Client: The target is the Campylobacter UPF0237 protein B9N61_06780.

Target sequence: MKAIVTVVGKDRVGIVAGVSAKLSELGLNIDDISQTILDEFFTMMAVVSSDENKDFTALRAELNELGESLKVKINIQSSAIFDAMHTI

Starting minibinder: SPERIRRTLEEMGRAYRAENPEVVAQLLETQREGMPDASEEQKERFAESVRRSYAHLFRFLVREFLRNQ

Backbone model:
């Protein structure tokens, strides 16, 4: 299972640490991470993976809750097209 | 199998260039909610960052796909 996590919000202390800890708690490995500071905004995209299939509804709920706590918007998108190609 | 690999890479490329409207819509919503009142320059810089990140993801997935062939 692979997915892309996108984080966008006002730059503030603790965003990366909070997101990384939550991803680990959810059993997701961070395969790659890219972050950019756009003036007062923080943006980050991470490729995450797991050996297990995950319930994306549950992942989104957990990440939405974290986003509210950190005052950022967090989105997770499945790489379903690549998962389908992987099973070919 | 080279033709199947080429077709697979083309499909992945379309996904990464945000040709899938649902992916683009979700990213735009994330940008609007995370960057309220962003300037056009900030929106463009975010879009460029997204494109670079998806291009990097694409190259990573291609290498993983080829390794598993």

Consultant: The structures and binding effects here, however plausible, are computed rather than measured.

Client: Could the first trial, M35R with E64H, give the binder a tighter hold on the target?

Consultant: No, a looser hold is predicted. In the parent sequence, meaning the best design so far, loop residue Met35 rests against target Val8 and Phe41, while Glu64 in helix 2 grazes target Lys2. The variant cannot be placed reliably, so its contacts are unknown.

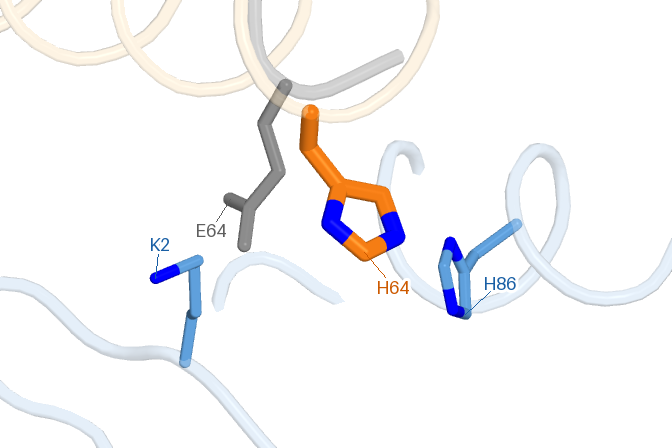
E64H near target Lys2 and His86, with the old side chain gray, the new one orange and target residues blue. Dashes in these pictures mark polar contacts in a single prediction; a bond that most other predictions lack is treated as absent in the text.

Client: Tag the G34S, M35D variant as better, worse or a tie.

Consultant: Worse in predicted binding, with no dependable pose. Binder Gly34 ends helix 1, skimming target Val8, Gly9 and Phe41. Replacing the neighboring methionine with a short, charged aspartate may sacrifice nonpolar packing, though the serine could also contribute.

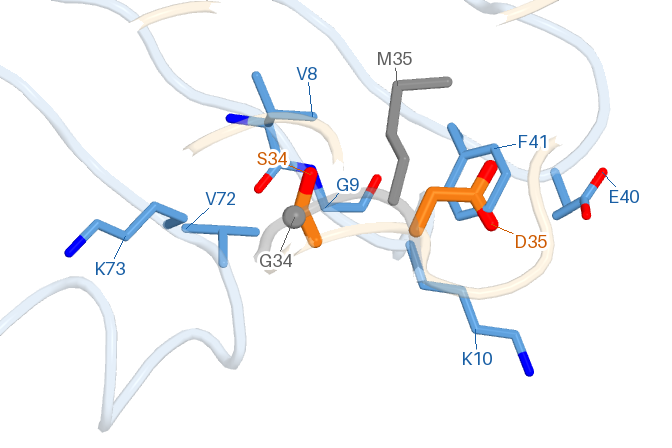
G34S and M35D beside target Val8, Gly9 and Phe41.

Client: How does predicted affinity change with L27N, M35R and S53L?

Consultant: It falls. Binder Leu27 in helix 1 meets target Thr6, and binder Ser53 in helix 2 meets target Met45. Both helices and the loop change together, and without a trustworthy pose the cause stays open.

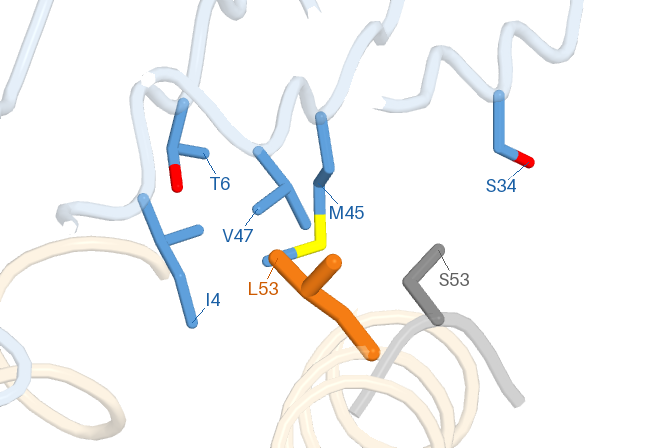
S53L among target Ser34, Met45 and Val47.

Client: Would L27N with S53M be worth keeping for binding purposes?

Consultant: Yes, predicted binding improves, and this becomes the parent sequence. Binder Asn27 trades packing against target Thr6 for a hydrogen bond to target Gln77. Binder Met53 keeps the contact with target Met45 and also reaches its Ile33 and Ser34. A long, flexible side chain plausibly covers these strands better than serine, but either mutation could supply the gain.

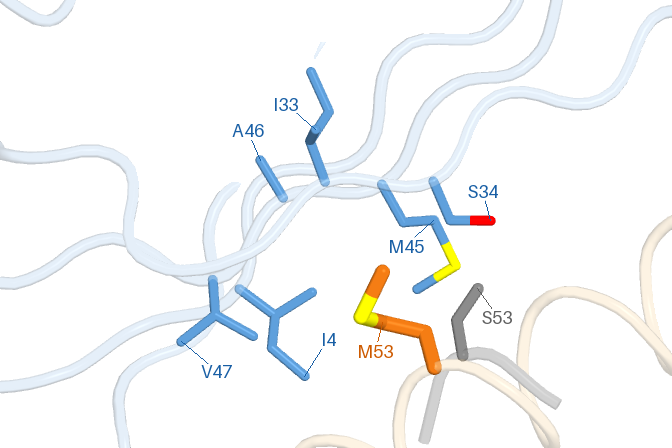
S53M with target Ile33, Ser34 and Met45.

Client: Could G34S with L57I tighten the hold?

Consultant: No, the predicted hold is far looser. Leu57, in binder helix 2, lies against target Ile4 and Val47. Isoleucine branches closer to the backbone and might fit differently, but no reliable pose shows this, and G34S comes with it.

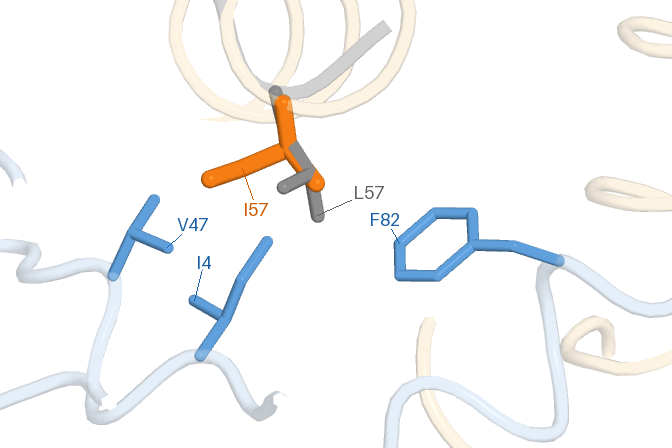
L57I near target Ile4, Val47 and Phe82.

Client: Is T30N with G34I and F60I better, worse or a tie?

Consultant: Much worse, by prediction. Binder Thr30 sits against target Thr6, Val8, Lys73 and Asn75, and binder Phe60 against target Lys2. Altering both while adding bulk at binder position 34 may spoil the fit, although the new arrangement is uncertain.

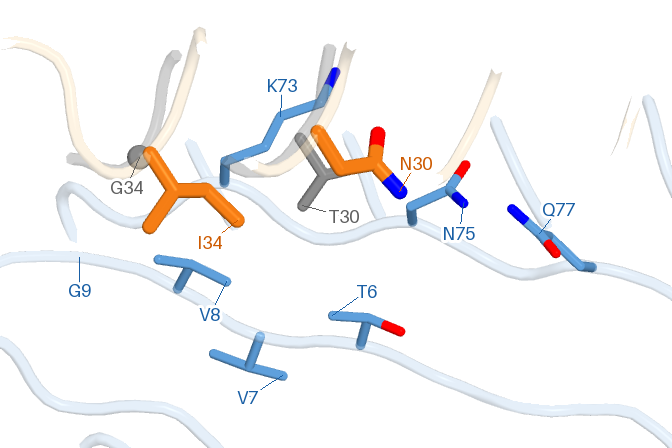
G34I and T30N with target Thr6, Val8, Lys73 and Asn75.

Client: Describe the change in predicted affinity from T30I with Y54S.

Consultant: It holds about steady, and the parent sequence stays. Binder Ile30 keeps threonine's partners except target Asn75. Binder Tyr54 packs against target Ile4, Met45 and Phe82 and hydrogen-bonds to its Gln77, whereas serine only brushes Met45. Binder Met53 exchanges target Ile33 for Gln35 and Met44, which may compensate, but the contacts don't fully explain the tie.

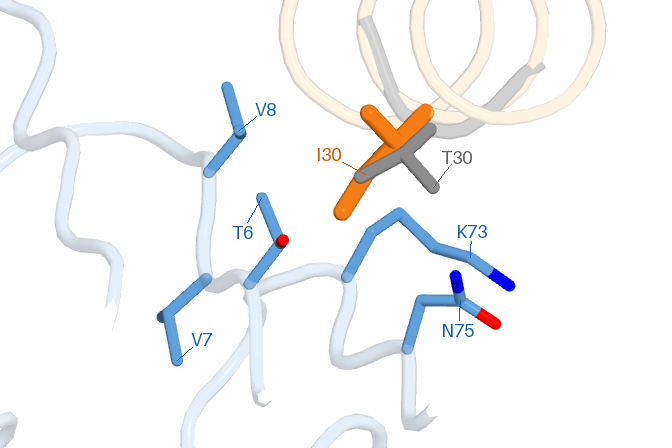
T30I beside target Thr6, Val8 and Lys73.

Client: Would P36V with Q42F be worth adopting?

Consultant: No, predicted binding declines sharply, and no convincing pose emerges. Binder Gln42, in helix 2, hydrogen-bonds to target Asp39, Glu40 and the Leu38 backbone, which a phenylalanine side chain cannot do. Binder Pro36 has little contact with target Phe41 but may shape its own loop.

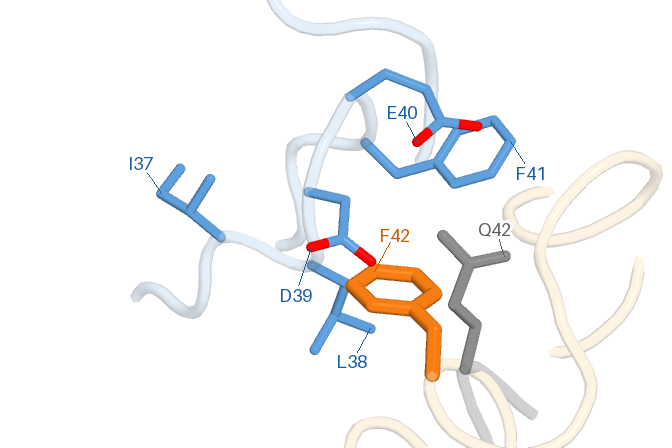
Q42F near target Leu38, Asp39 and Glu40.

Client: Could E33R, L57G and F60W give a tighter hold?

Consultant: No, a far looser one is expected. Binder Glu33 forms a salt bridge with target Lys73, so arginine would bring like charges together. Glycine removes the binder side chain covering target Ile4 and Val47, and tryptophan adds bulk near target Lys2. With the pose unresolved, any of these could matter.

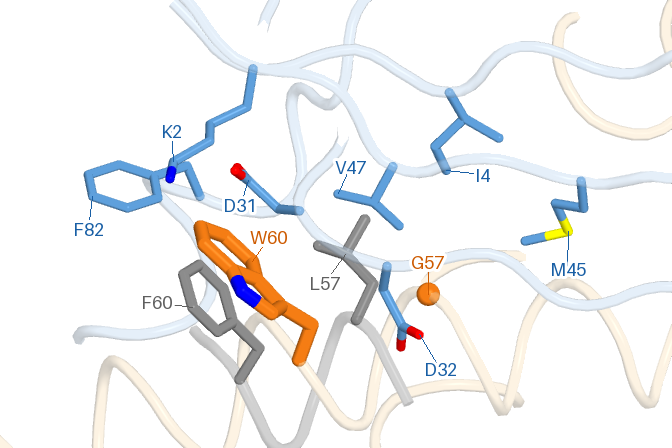
F60W and L57G with target Lys2, Ile4 and Val47.

Client: Tag F46N with Y54K: better, worse or tie?

Consultant: Worse in predicted binding. Phe46, in binder helix 2, covers target Thr6, Val8 and Thr43; asparagine instead hydrogen-bonds to that Thr43. Binder Lys54 retains only target Met45 of the tyrosine's partners. The binder shifts, and the contacts it gains apparently fail to replace the aromatic packing.

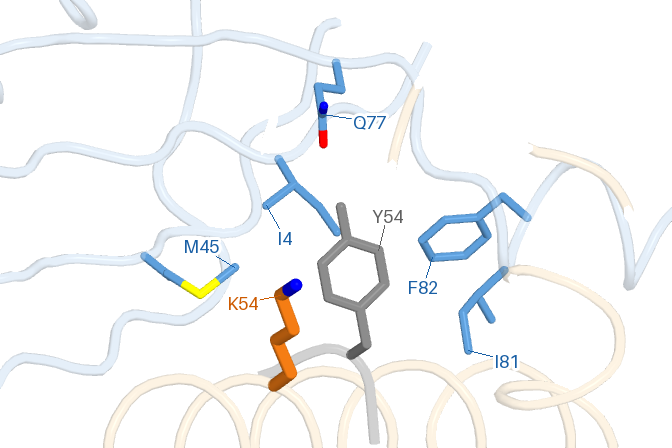
Y54K among target Ile4, Met45, Gln77 and Phe82.

Client: What happens to predicted affinity with T8A and Y54G?

Consultant: It falls, and the binder's placement becomes uncertain. Thr8, in binder helix 1, hardly reaches target Met85. Glycine at binder position 54 seems the likelier cause, since it removes the ring and can destabilize a helix, but this trial doesn't isolate it.

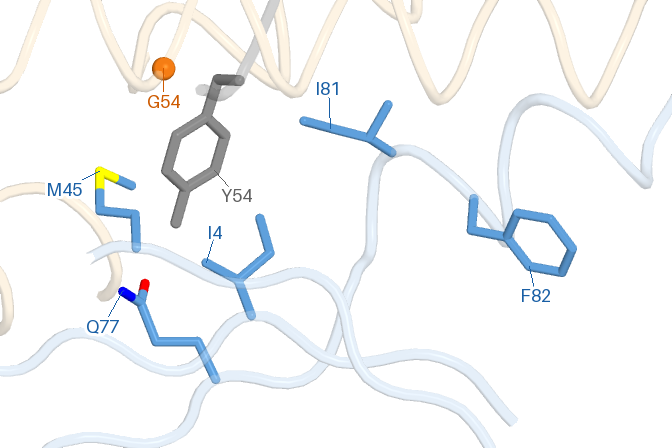
Y54G with target Ile4, Met45 and Gln77.

Client: If P36F and Q42R were adopted, would they be worth keeping?

Consultant: No, predicted binding drops steeply. Arginine might seem suited to target Asp39 and Glu40, yet no credible pose results. Both trials replacing binder Pro36 and Gln42 fare badly, suggesting that loop shape, glutamine's hydrogen bonds or both matter.

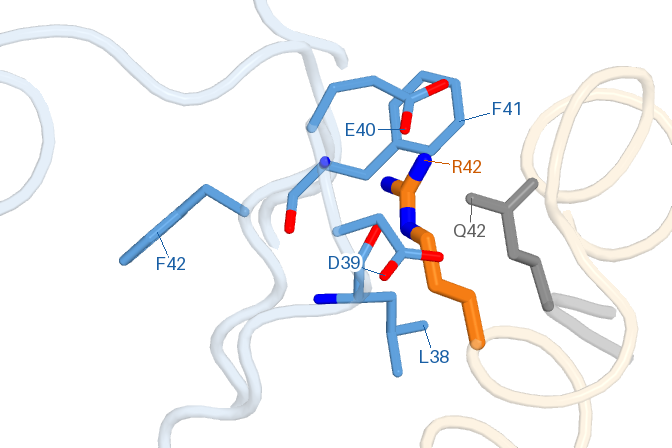
Q42R beside target Asp39, Glu40 and Phe41.

Client: Could Q31Y with M35R strengthen the hold?

Consultant: Yes, a far tighter hold is predicted, and both join the parent sequence. Gln31, in binder helix 1, has no stable partner, whereas tyrosine lies against target Phe41. Binder Arg35 keeps that ring as a partner, gives up target Val8 and Leu38, and hydrogen-bonds to the target's Asp39 backbone. The pose shifts: binder Met12 gains target Ile81 and binder Glu19 bonds to target Ser79, while the salt bridge to target Lys73 goes. M35R also appears in earlier losing trials, so its value may depend on its neighbors, or tyrosine may drive the gain.

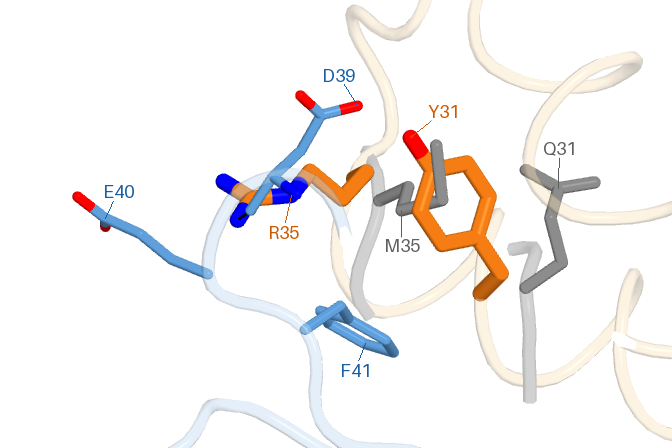
M35R and Q31Y with target Asp39, Glu40 and Phe41.

Client: Better, worse or a tie for E19R with R35P?

Consultant: Far worse, as modelled, with no settled pose. Binder Glu19 hydrogen-bonds to target Ser79 and the Ala80 backbone, and arginine is a poor substitute for an acceptor. Proline cannot donate the bond that binder Arg35 makes to target Asp39. Either loss could be responsible.

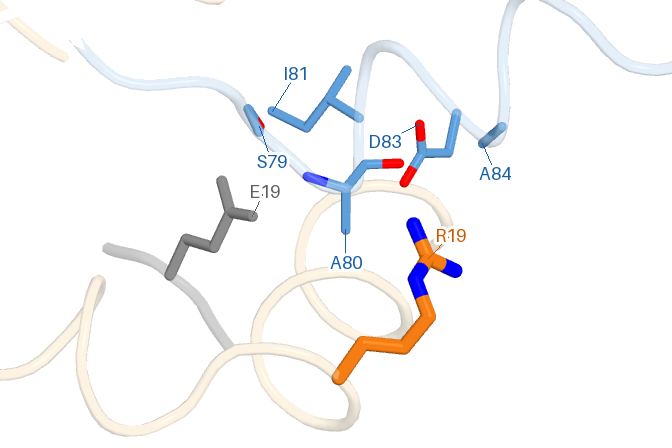
E19R near target Ser79, Ala80 and Ile81.

Client: Describe the effect of N27L, M53S and Y54F on predicted affinity.

Consultant: It falls a long way. Binder position 27 touches target Val8 either way, and Phe54 swaps target Ile4 for Thr6. Binder Met53 spans target Ser34, Gln35, Thr43, Met44 and Met45, while serine manages only a hydrogen bond to that Ser34 and packing against Met45. Lost coverage is the likeliest explanation, though unproven.

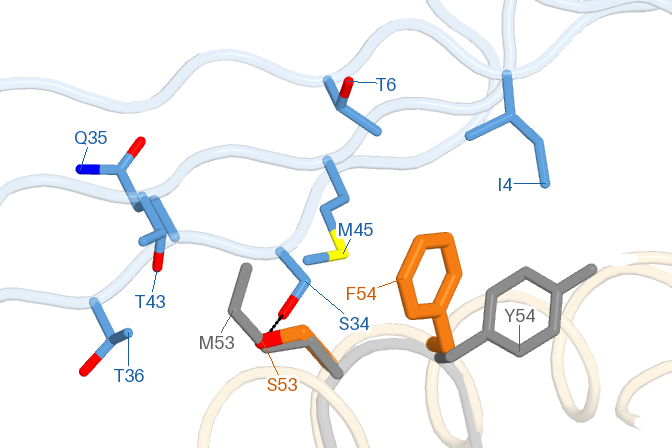
M53S and Y54F with target Thr6, Ser34 and Met45.

Client: Would V23I, G34A and Y54F be worth keeping?

Consultant: Yes, predicted binding improves, and all three enter the parent sequence. In binder helix 1, Ile23 turns a glancing contact with target Met45 into packing, and Ala34 does likewise with target Phe41. Binder Phe54 keeps target Met45 and trades Ile4 for Ile81. Small nonpolar additions plausibly fill gaps, though the credit cannot be divided.

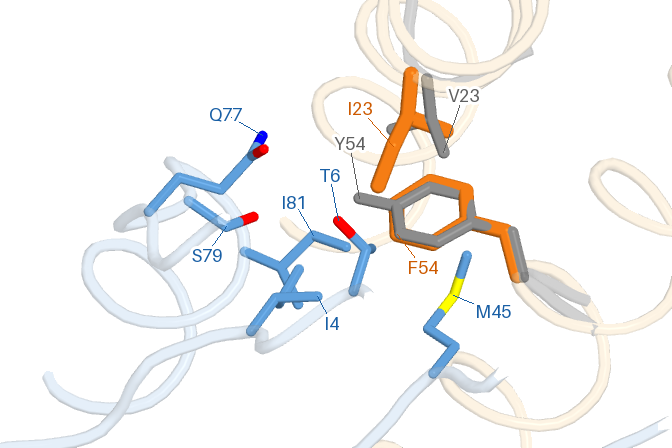
Y54F and V23I among target Ile4, Met45 and Ile81.

Client: Could R4M, I23R and L61D give the binder a tighter hold?

Consultant: No, the computed hold is much looser, and the pose is unreliable. Binder Arg4 meets target Ile88, Ile23 meets target Met45, and Leu61 in helix 2 nestles among target Val47, Ile81, Phe82 and Met85. Burying charges at the latter two nonpolar sites is probably costly.

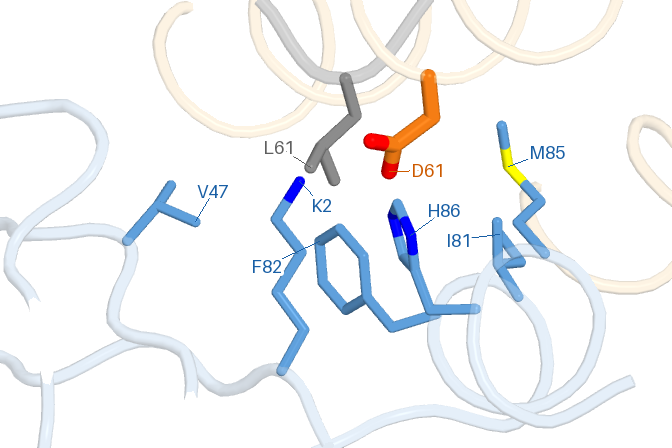
L61D with target Val47, Ile81, Phe82 and Met85.

Client: Which design comes out best overall?

Consultant: The one carrying V23I, L27N, Q31Y, G34A, M35R, S53M and Y54F. It is predicted to bind far better than the start, with a confidently modelled interface.

Final sequence: SPERIRRTLEEMGRAYRAENPEIVAQNLETYREARPDASEEQKERFAESVRRMFAHLFRFLVREFLRNQ

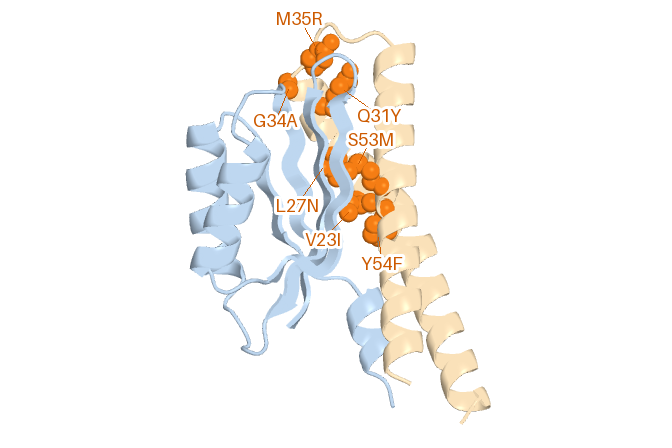
The whole final complex, target pale blue and binder pale orange, with side chains that differ from the start as orange spheres.

Client: What does this target want from a binder?

Consultant: The predictions favor broad nonpolar coverage of the target's strands, around its Val8, Thr43, Met45 and Val47. The binder supplies this through a long Met53, aliphatic Ile23 and Leu57, and aromatic Phe46, Phe54 and Phe60, though position 54 tolerates serine alongside T30I. Binder Met12 and Leu61 cover the target helix around Ile81 and Met85, while an aromatic Tyr31 and a small Ala34 on the binder meet target Phe41.

For polar contacts, they favor an acceptor at binder position 19 for target Ser79 and Ala80, and arginines at 35 and 45 for the backbone and charge of target Asp39.

They disfavor charges at binder positions 23 and 61, glycine within helix 2, shortening Met53, and replacing Pro36 with Gln42, or Glu19 with Arg35, as pairs. Every trial combines mutations, so these preferences remain inferences.